Mutating a nanobody against a GRAM domain-containing protein

The target was a GRAM domain-containing protein from teleost fish (Teleostei), possibly a single domain of it.

Target sequence: MALNRNHSQNGGVLINNGESVLRECKNVELSFTDFTSKTDLLKGTKKGSVYLTPYRMLFVSTNARDGLGSFMFPYYLMN

Starting nanobody, numbered sequentially along the chain: QVQLVESGGGLVQAGGSLRLSCAASGNLFSYGTWGWYRQTPGSQRELVATILRHRYGSAGNTNYVDSVKGRFTISGDNAKNTVYLQMSSLKPEDTAVYYCNLTEIIGGIKFKITYWGQGTQVTVSS

Structure prediction before any mutation:
Amino acid sequence: MALNRNHSQNGGVLINNGESVLRECKNVELSFTDFTSKTDLLKGTKKGSVYLTPYRMLFVSTNARDGLGSFMFPYYLMN
Amino acid sequence: QVQLVESGGGLVQAGGSLRLSCAASGNLFSYGTWGWYRQTPGSQRELVATILRHRYGSAGNTNYVDSVKGRFTISGDNAKNTVYLQMSSLKPEDTAVYYCNLTEIIGGIKFKITYWGQGTQVTVSS
Repeated sequence: MALNRNHSQNGGVLINNGESVLRECKNVELSFTDFTSKTDLLKGTKKGSVYLTPYRMLFVSTNARDGLGSFMFPYYLMN
Repeated sequence: QVQLVESGGGLVQAGGSLRLSCAASGNLFSYGTWGWYRQTPGSQRELVATILRHRYGSAGNTNYVDSVKGRFTISGDNAKNTVYLQMSSLKPEDTAVYYCNLTEIIGGIKFKITYWGQGTQVTVSS
């Protein structure tokens, strides 16, 4: 997974060339439930958009005050 | 383009009944929890009921806030991507905007994605 690597300065999602967005879900909330590293980036509830590609889920925050601008989770880590 | 759309709200007399519906459009991940919440002005959104999402429309594990037990029933139809809240024996204190949500837990239990509906007004007159 990756933090802050998948958003543009303008708040758009950044994905690989040729990677397609299969679904977009706007106005979603992201939160982290059980996390032993208590970094401030992961605390609280983030509002933004989710993007599904064939390989991964991406979240892009719509709140400029969030330290977490984007979050990426590849499907192979879901096991 | 996952979207939750609520319906079934309105004005009803105390002792009456309403059935709320919430339909999700588009594909969702395989597992999740439907919820109904309510909110009055100046207060935080309150949990009313939850149900585990089932692929085949079977009844799932349910949970209710104490103030609605025995009066409200949450149910789901996974084939229609829809959750319902049957409200009976309504009281004036049940007056609120009711929101549905769908929460998906990902990566074991590492994080949650929650989708919210826009809300439907329920008003119970005395």

All structures and changes in binding came from prediction, not from experiment.

1. The starting nanobody received p.Gly26Leu + p.Phe111Tyr + p.Lys112Asn. In CDR1, Gly26 grazed target Arg23. In CDR3, Phe111 lay against target Leu30, Phe32, Met57, Phe71 and Phe73, while Lys112 paired its backbone with target Ser31 and rested on target Thr33. Predicted affinity was essentially unchanged, and the parent was kept. Leu26 packed on Arg23 and Asn112 hydrogen-bonded to Thr33, but the more polar Tyr111 left Leu30 and Met57, reaching target Met1 instead. Gains and losses may have cancelled.

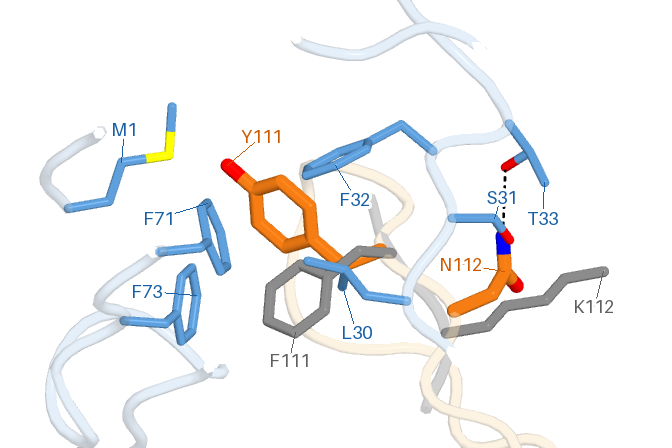
Binder p.Phe111Tyr + p.Lys112Asn near target Phe32, Thr33 and Phe73, with old side chains gray, new ones orange and target residues blue. In every panel, a dashed line is a polar contact in that particular model; the text follows the consensus of the predictions, so the two can differ.

2. This variant carried p.Gly26Tyr + p.Asn27Ser + p.Thr114Gln + p.Tyr115Asp. Gly26 and Asn27 brushed target Arg23, Thr114 made a backbone hydrogen bond with target Glu29, and Tyr115 covered target Cys25 and Val28. It was predicted to bind more weakly. No reliable complex emerged, but replacing a ring with a carboxylate beside nonpolar residues was a plausible cost.

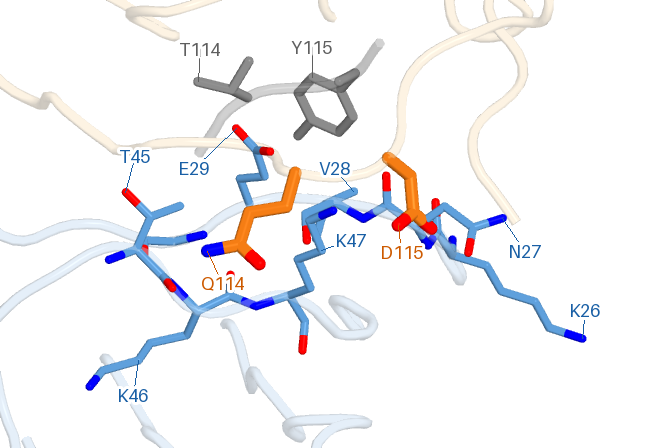
Binder p.Thr114Gln + p.Tyr115Asp near target Val28 and Glu29.

3. In p.Lys110Gly + p.Phe111Val, two CDR3 neighbours shrank. Lys110 had held target Thr33 through its backbone, and Phe111 had covered the hydrophobic patch around target Phe32. Predicted affinity rose, making this the new parent. Gly110 retained the hydrogen bonds, which needed no side chain. Val111 stayed on target Leu30 and Phe32, while binder Ile109 took over target Met57 and Phe73, perhaps using room vacated by the ring. Binder Asn27 also gained a backbone hydrogen bond to target Arg23.

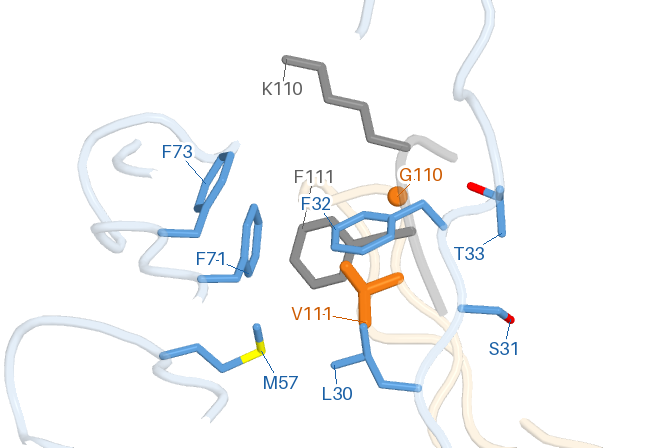
Binder p.Lys110Gly + p.Phe111Val near target Leu30, Phe32 and Thr33.

4. Next came p.Gly57Ser + p.Ile109Leu + p.Thr114Ser. Gly57, in CDR2, had no steady contact, Ile109 packed on target Met57, Phe73 and Met78, and Thr114 paired with target Glu29. Predicted affinity fell. Ser57 remained uninvolved and Ser114 kept the pairing, but Leu109 held only Phe73. Binder Val111 and Ile113 also lost target Leu30 and Val50, respectively, suggesting looser packing despite new contacts from binder Ile106.

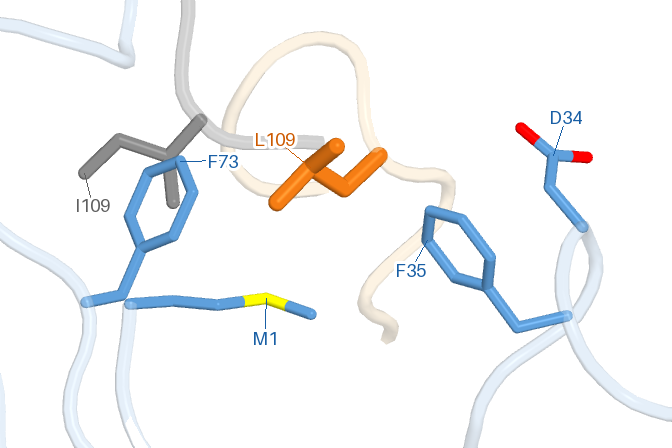
Binder p.Ile109Leu near target Phe35 and Phe73.

5. The mutations p.Leu28Pro + p.Phe29Leu + p.Ile109Val + p.Val111Gly spanned two loops. In CDR1, Leu28 skimmed target Arg23 and Phe29 packed on target Leu52; in CDR3, Ile109 and Val111 shared the hydrophobic patch. The variant was predicted to bind far more weakly and could not be placed with confidence. Trimming three packing side chains together probably left too little nonpolar surface to bury.

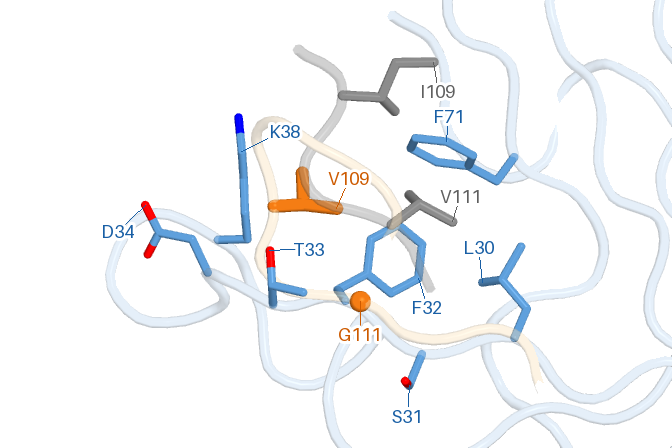
Binder p.Ile109Val + p.Val111Gly near target Leu30, Phe32 and Phe71.

6. Before p.Asn27Tyr + p.Gly108Ala + p.Lys112Gly, Asn27 bonded through its backbone to target Arg23, Gly108 lay loosely by target Phe73, Met78 and Asn79, and Lys112 met target Ser31 and Thr33. The change lowered predicted affinity. Both backbone interactions survived and Ala108 packed on Met78, but Gly112 lost the Thr33 contact. Glycine's flexibility may also have made strand pairing costlier.

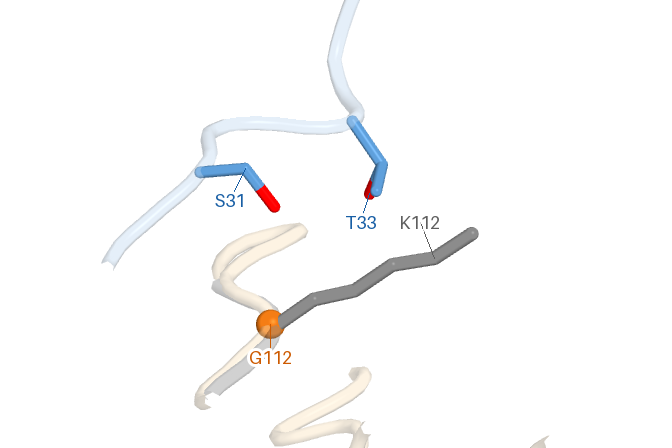
Binder p.Lys112Gly near target Ser31 and Thr33.

7. The variant p.Gly107Pro + p.Ile109Leu + p.Lys112Asp + p.Thr114Ser altered CDR3 alone. Gly107 grazed target Met78, Ile109 packed on target Met57, Phe73 and Met78, and Lys112 and Thr114 paired with the target strand. Weaker binding was predicted. The pairing persisted and Pro107 still only grazed Met78, but Leu109 lost Met78 and Asp112 lost target Thr33. Backbone bonds alone apparently could not make up for thinner packing.

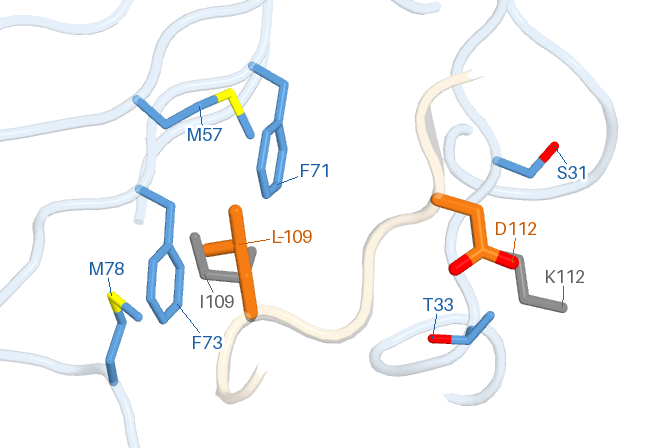
Binder p.Ile109Leu + p.Lys112Asp near target Thr33, Met57 and Phe73.

8. With p.Asn27Thr + p.Phe29Leu + p.Gly108Ser + p.Tyr115Glu, two aromatic rings were removed: Phe29 from target Leu52, and Tyr115 from target Cys25 and Val28. Asn27 had bonded to target Arg23, and Gly108 had made only glancing contacts. Predicted affinity dropped. Thr27 kept the bond and Ser108 added little, while Leu29 lost Leu52 and Glu115 lost Cys25. The rings probably covered these nonpolar sites better than their replacements did.

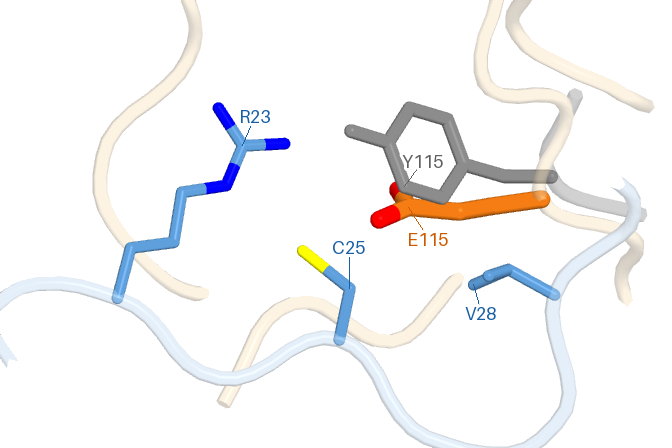
Binder p.Tyr115Glu near target Arg23, Cys25 and Val28.

9. The pair p.Asn27Tyr + p.Ile109Met changed the residue bonded to target Arg23 and the one packed on target Met57, Phe73 and Met78. Predicted affinity fell sharply. Tyr27 preserved the backbone bond, whereas Met109 lay on target Phe35 and Phe73, away from both methionines. A flexible, unbranched chain may have filled the patch poorly, although Tyr27 could have contributed.

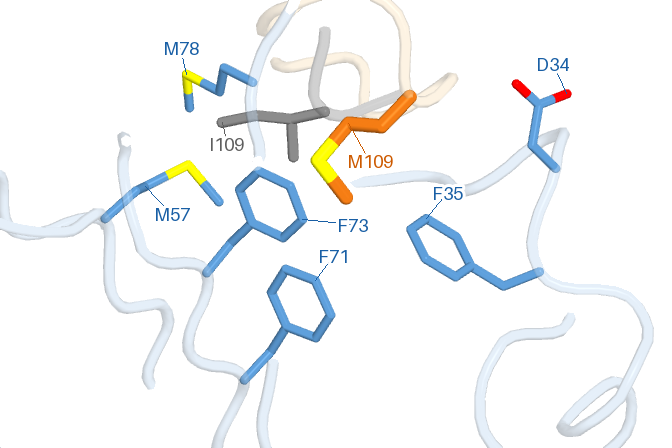
Binder p.Ile109Met near target Phe35, Met57, Phe73 and Met78.

10. In p.Tyr31Leu + p.Thr114Ser, the CDR1 residue Tyr31 had no steady target contact, and Thr114 paired with target Glu29. The variant was predicted to bind more weakly. Neither position changed its contacts, though binder Ile109 slipped off target Met57 and Met78. Serine at 114 had now accompanied three predicted losses, never alone, and its own contacts did not explain them.

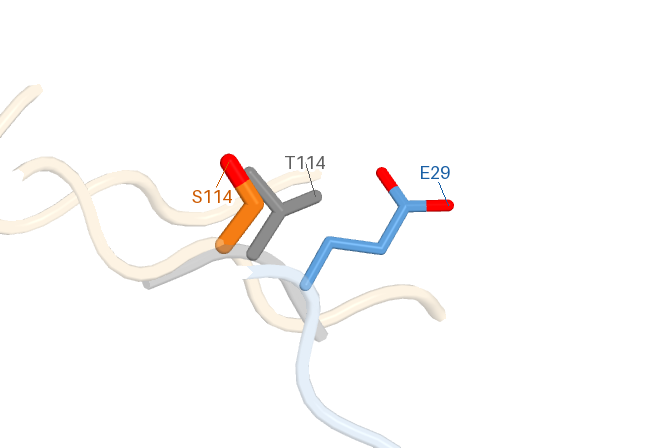
Binder p.Thr114Ser beside target Glu29.

11. The set p.Ile106Leu + p.Gly107Pro + p.Gly108Arg + p.Thr114Ala replaced three CDR3 residues that only skimmed the target around Met57 and Met78, plus the partner of target Glu29. Tighter binding was predicted, and this variant became the parent. The nanobody shifted: Leu106 packed on target Phe73, and Arg108 lay against target Asn79 and hydrogen-bonded to its backbone. Ala114 kept its pairing, so threonine was dispensable there. Pro107 made no steady contact, but replacing two glycines may have stiffened the loop usefully.

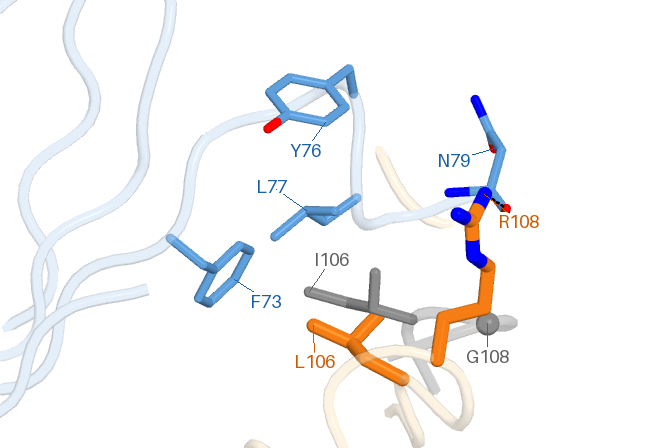
Binder p.Ile106Leu + p.Gly108Arg near target Phe73 and Asn79.

12. That parent received p.Ser30Asp + p.Thr33Glu + p.Ile109Leu. Binder Ser30 and Thr33, in CDR1, had no steady contacts, while Ile109 now touched target Met1, Phe71, Phe73, Leu77 and Met78. Predicted affinity rose greatly, and all three mutations were carried forward. The nanobody moved again, seating Leu109 on target Met57, Phe73, Tyr75 and Met78, and binder Gln1 on target Cys25 and Lys26. Neither acidic residue engaged the target, so any contribution was indirect. Since Leu109 had appeared in variants 4 and 7, its value probably depended on the surrounding loop and pose.

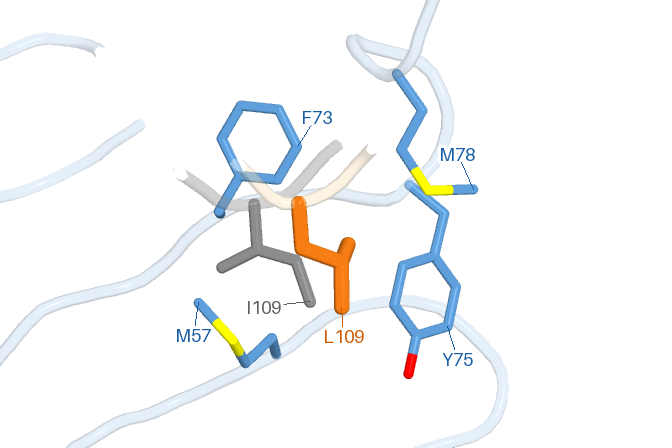
Binder p.Ile109Leu near target Met57, Phe73, Tyr75 and Met78.

13. The combination p.Asn27Asp + p.Leu28Ser + p.Arg108Phe + p.Gly110Gln followed. Asn27 bonded to target Arg23 and Leu28 brushed it, Arg108 now packed on target Met78, and Gly110 paired with target Thr33 and Asp34. Binding was predicted to be much weaker. Asp27 lost its bond, Phe108 only grazed Met78, and Gln110 packed on Asp34 without pairing with its backbone. Glycine may have allowed a closer approach to this target loop.

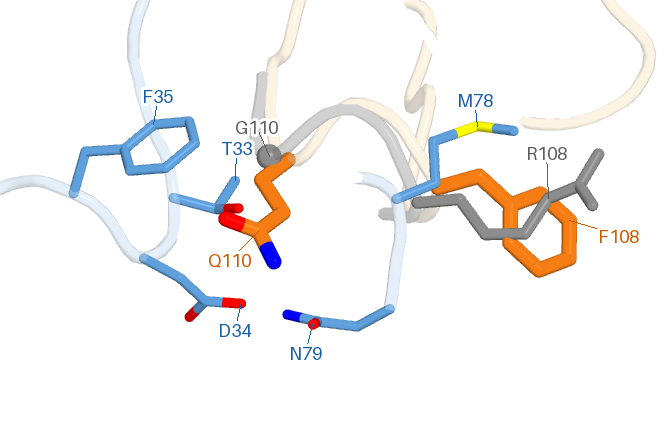
Binder p.Arg108Phe + p.Gly110Gln near target Thr33, Asp34 and Met78.

14. In p.Leu109Ser + p.Gly110Glu, the residues replaced were the leucine on target Met57, Phe73, Tyr75 and Met78 and the glycine paired with target Thr33 and Asp34. Predicted affinity fell steeply, and no dependable binding position was found. Serine was probably too small and polar for the patch, and glutamate may have been repelled by Asp34.

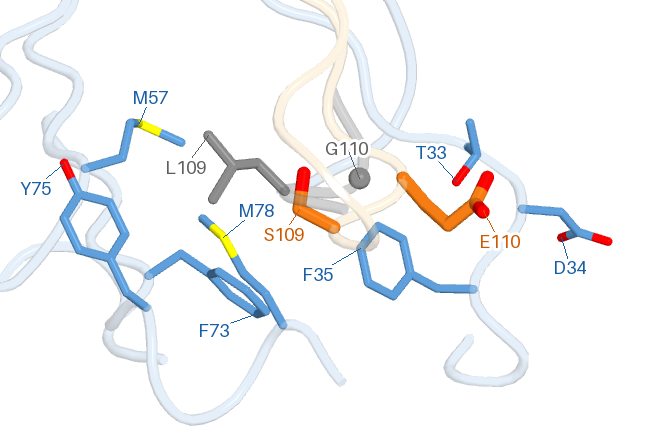
Binder p.Leu109Ser + p.Gly110Glu near target Asp34, Phe73 and Met78.

15. The parent next received p.Asn27Ser + p.Leu28Phe + p.Leu109Asn + p.Ile113Val. Asn27 and Leu28 lay by target Arg23, Leu109 filled the hydrophobic patch, and Ile113 packed on target Val28 and Val50. A large fall in affinity was predicted, with the complex left uncertain. Asparagine approaches leucine in size, but burying its amide without hydrogen-bond partners would be costly; shortening Ile113 may have added to the loss.

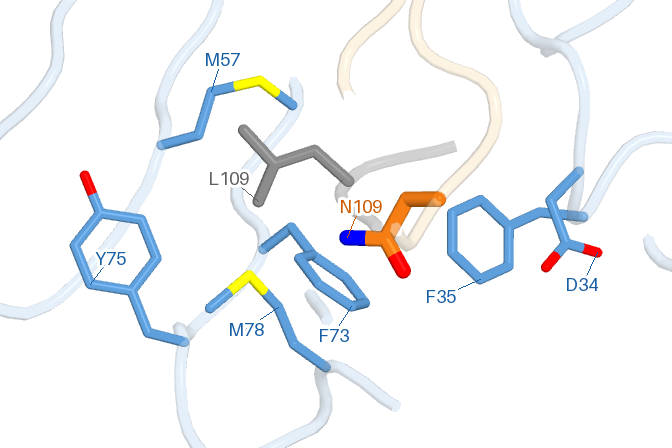
Binder p.Leu109Asn near target Met57, Phe73, Tyr75 and Met78.

16. The mutations p.Arg108His + p.Val111Tyr + p.Tyr115Lys affected three packing sites: Arg108 on target Met78, Val111 on target Leu30, Phe32 and Met57, and Tyr115 on target Cys25 and Val28. The variant was predicted to bind far more weakly and had no convincing placement. Tyrosine at 111, tolerated in variant 1, may now have crowded binder Leu109, while Lys115 put a charge on a nonpolar site.

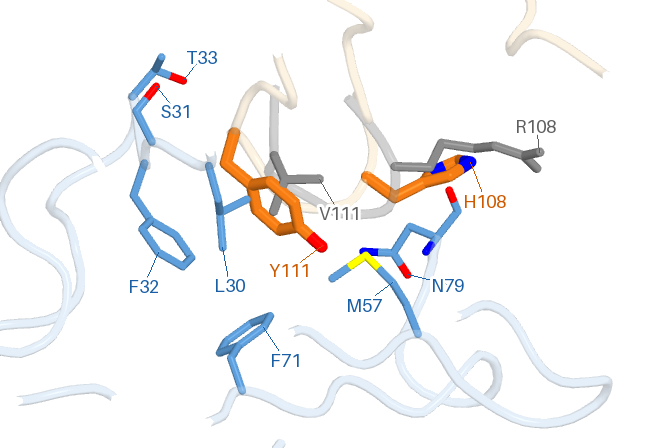
Binder p.Arg108His + p.Val111Tyr near target Leu30, Phe32 and Asn79.

17. Before p.Leu28Val + p.Leu109Gly + p.Gly110Arg + p.Lys112Arg, Leu28 grazed target Arg23, Leu109 occupied the patch around target Phe73, and Gly110 and Lys112 paired with target residues between Ser31 and Asp34. Predicted affinity dropped sharply, and the model gave no trustworthy complex. Removing the leucine side chain seemed the likeliest cause, with any attraction between Arg110 and Asp34 failing to compensate.

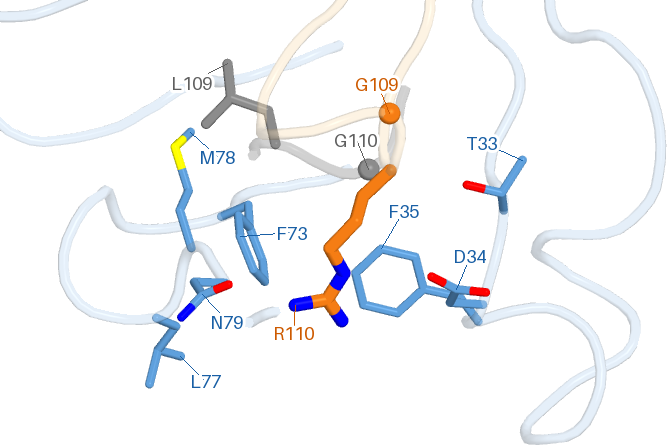
Binder p.Leu109Gly + p.Gly110Arg near target Asp34, Phe73 and Met78.

18. The variant p.Leu28Phe + p.Leu109Gly + p.Val111Ala + p.Tyr115Val enlarged a residue that brushed target Arg23. It also shortened both residues on the hydrophobic patch and the one covering target Cys25 and Val28. Much weaker binding was predicted. In a shifted pose, Phe28 reached target Cys25 and Val50, but Gly109 hardly met the target, Ala111 lost target Leu30 and Met57, and Val115 lost Val28. A salt bridge from binder Glu104 to Arg23 also disappeared. New peripheral packing apparently could not replace the central contacts.

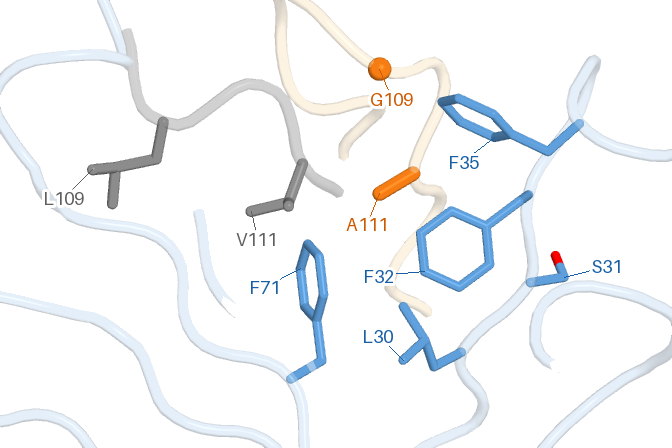
Binder p.Leu109Gly + p.Val111Ala near target Leu30, Phe32 and Phe71.

19. In p.Phe29Val + p.Val111Ile, Phe29 had packed on target Arg23 and Leu52, and Val111 on target Leu30, Phe32 and Met57, with a backbone bond to target Thr33. Predicted affinity fell greatly. Val29 lost steady contact altogether. Ile111 kept the packing but not the bond, and binder Leu109 left Met57. Losing the ring, crowding by an extra methyl group, or both could have been responsible.

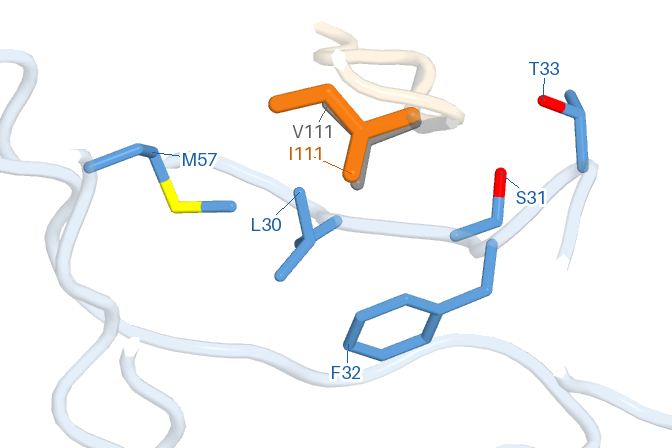
Binder p.Val111Ile near target Leu30, Phe32, Thr33 and Met57.

The best design was variant 12, which accumulated p.Ser30Asp + p.Thr33Glu + p.Ile106Leu + p.Gly107Pro + p.Gly108Arg + p.Ile109Leu + p.Lys110Gly + p.Phe111Val + p.Thr114Ala. It was predicted to bind far more tightly than the starting nanobody, through a confidently modelled interface.

Final sequence: QVQLVESGGGLVQAGGSLRLSCAASGNLFDYGEWGWYRQTPGSQRELVATILRHRYGSAGNTNYVDSVKGRFTISGDNAKNTVYLQMSSLKPEDTAVYYCNLTEILPRLGVKIAYWGQGTQVTVSS

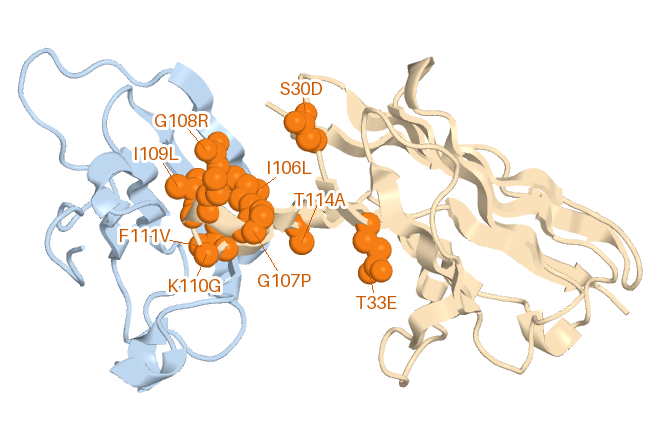
The final complex, with the target pale blue, the binder pale orange and side chains differing from the start as orange spheres.

The predictions favored a CDR3 lying along the target's strand and adjoining loop, with the backbones of binder Gly110, Lys112 and Ala114 bonded to target Glu29, Ser31, Thr33 and Asp34. Between them, aliphatic side chains filled the nonpolar surface: Leu109 on target Met57, Phe73, Tyr75 and Met78, the compact Val111 on target Leu30, Phe32 and Met57, and Ile113 on target Val28 and Val50. Aromatic rings were favored at the edges, with binder Tyr115 on target Cys25 and Val28, Phe29 on target Arg23 and Leu52, and Trp116 on target Glu29. Binder Asn27 and Glu104 held target Arg23, and the long Arg108 reached target Met78.

The predictions disfavored polar or very small residues at binder position 109, bulky replacements for Gly110, stripping or enlarging Val111 once Leu109 was seated, and losing the rings at 29 and 115. Because mutations were always made in groups, these preferences were inferences from combinations.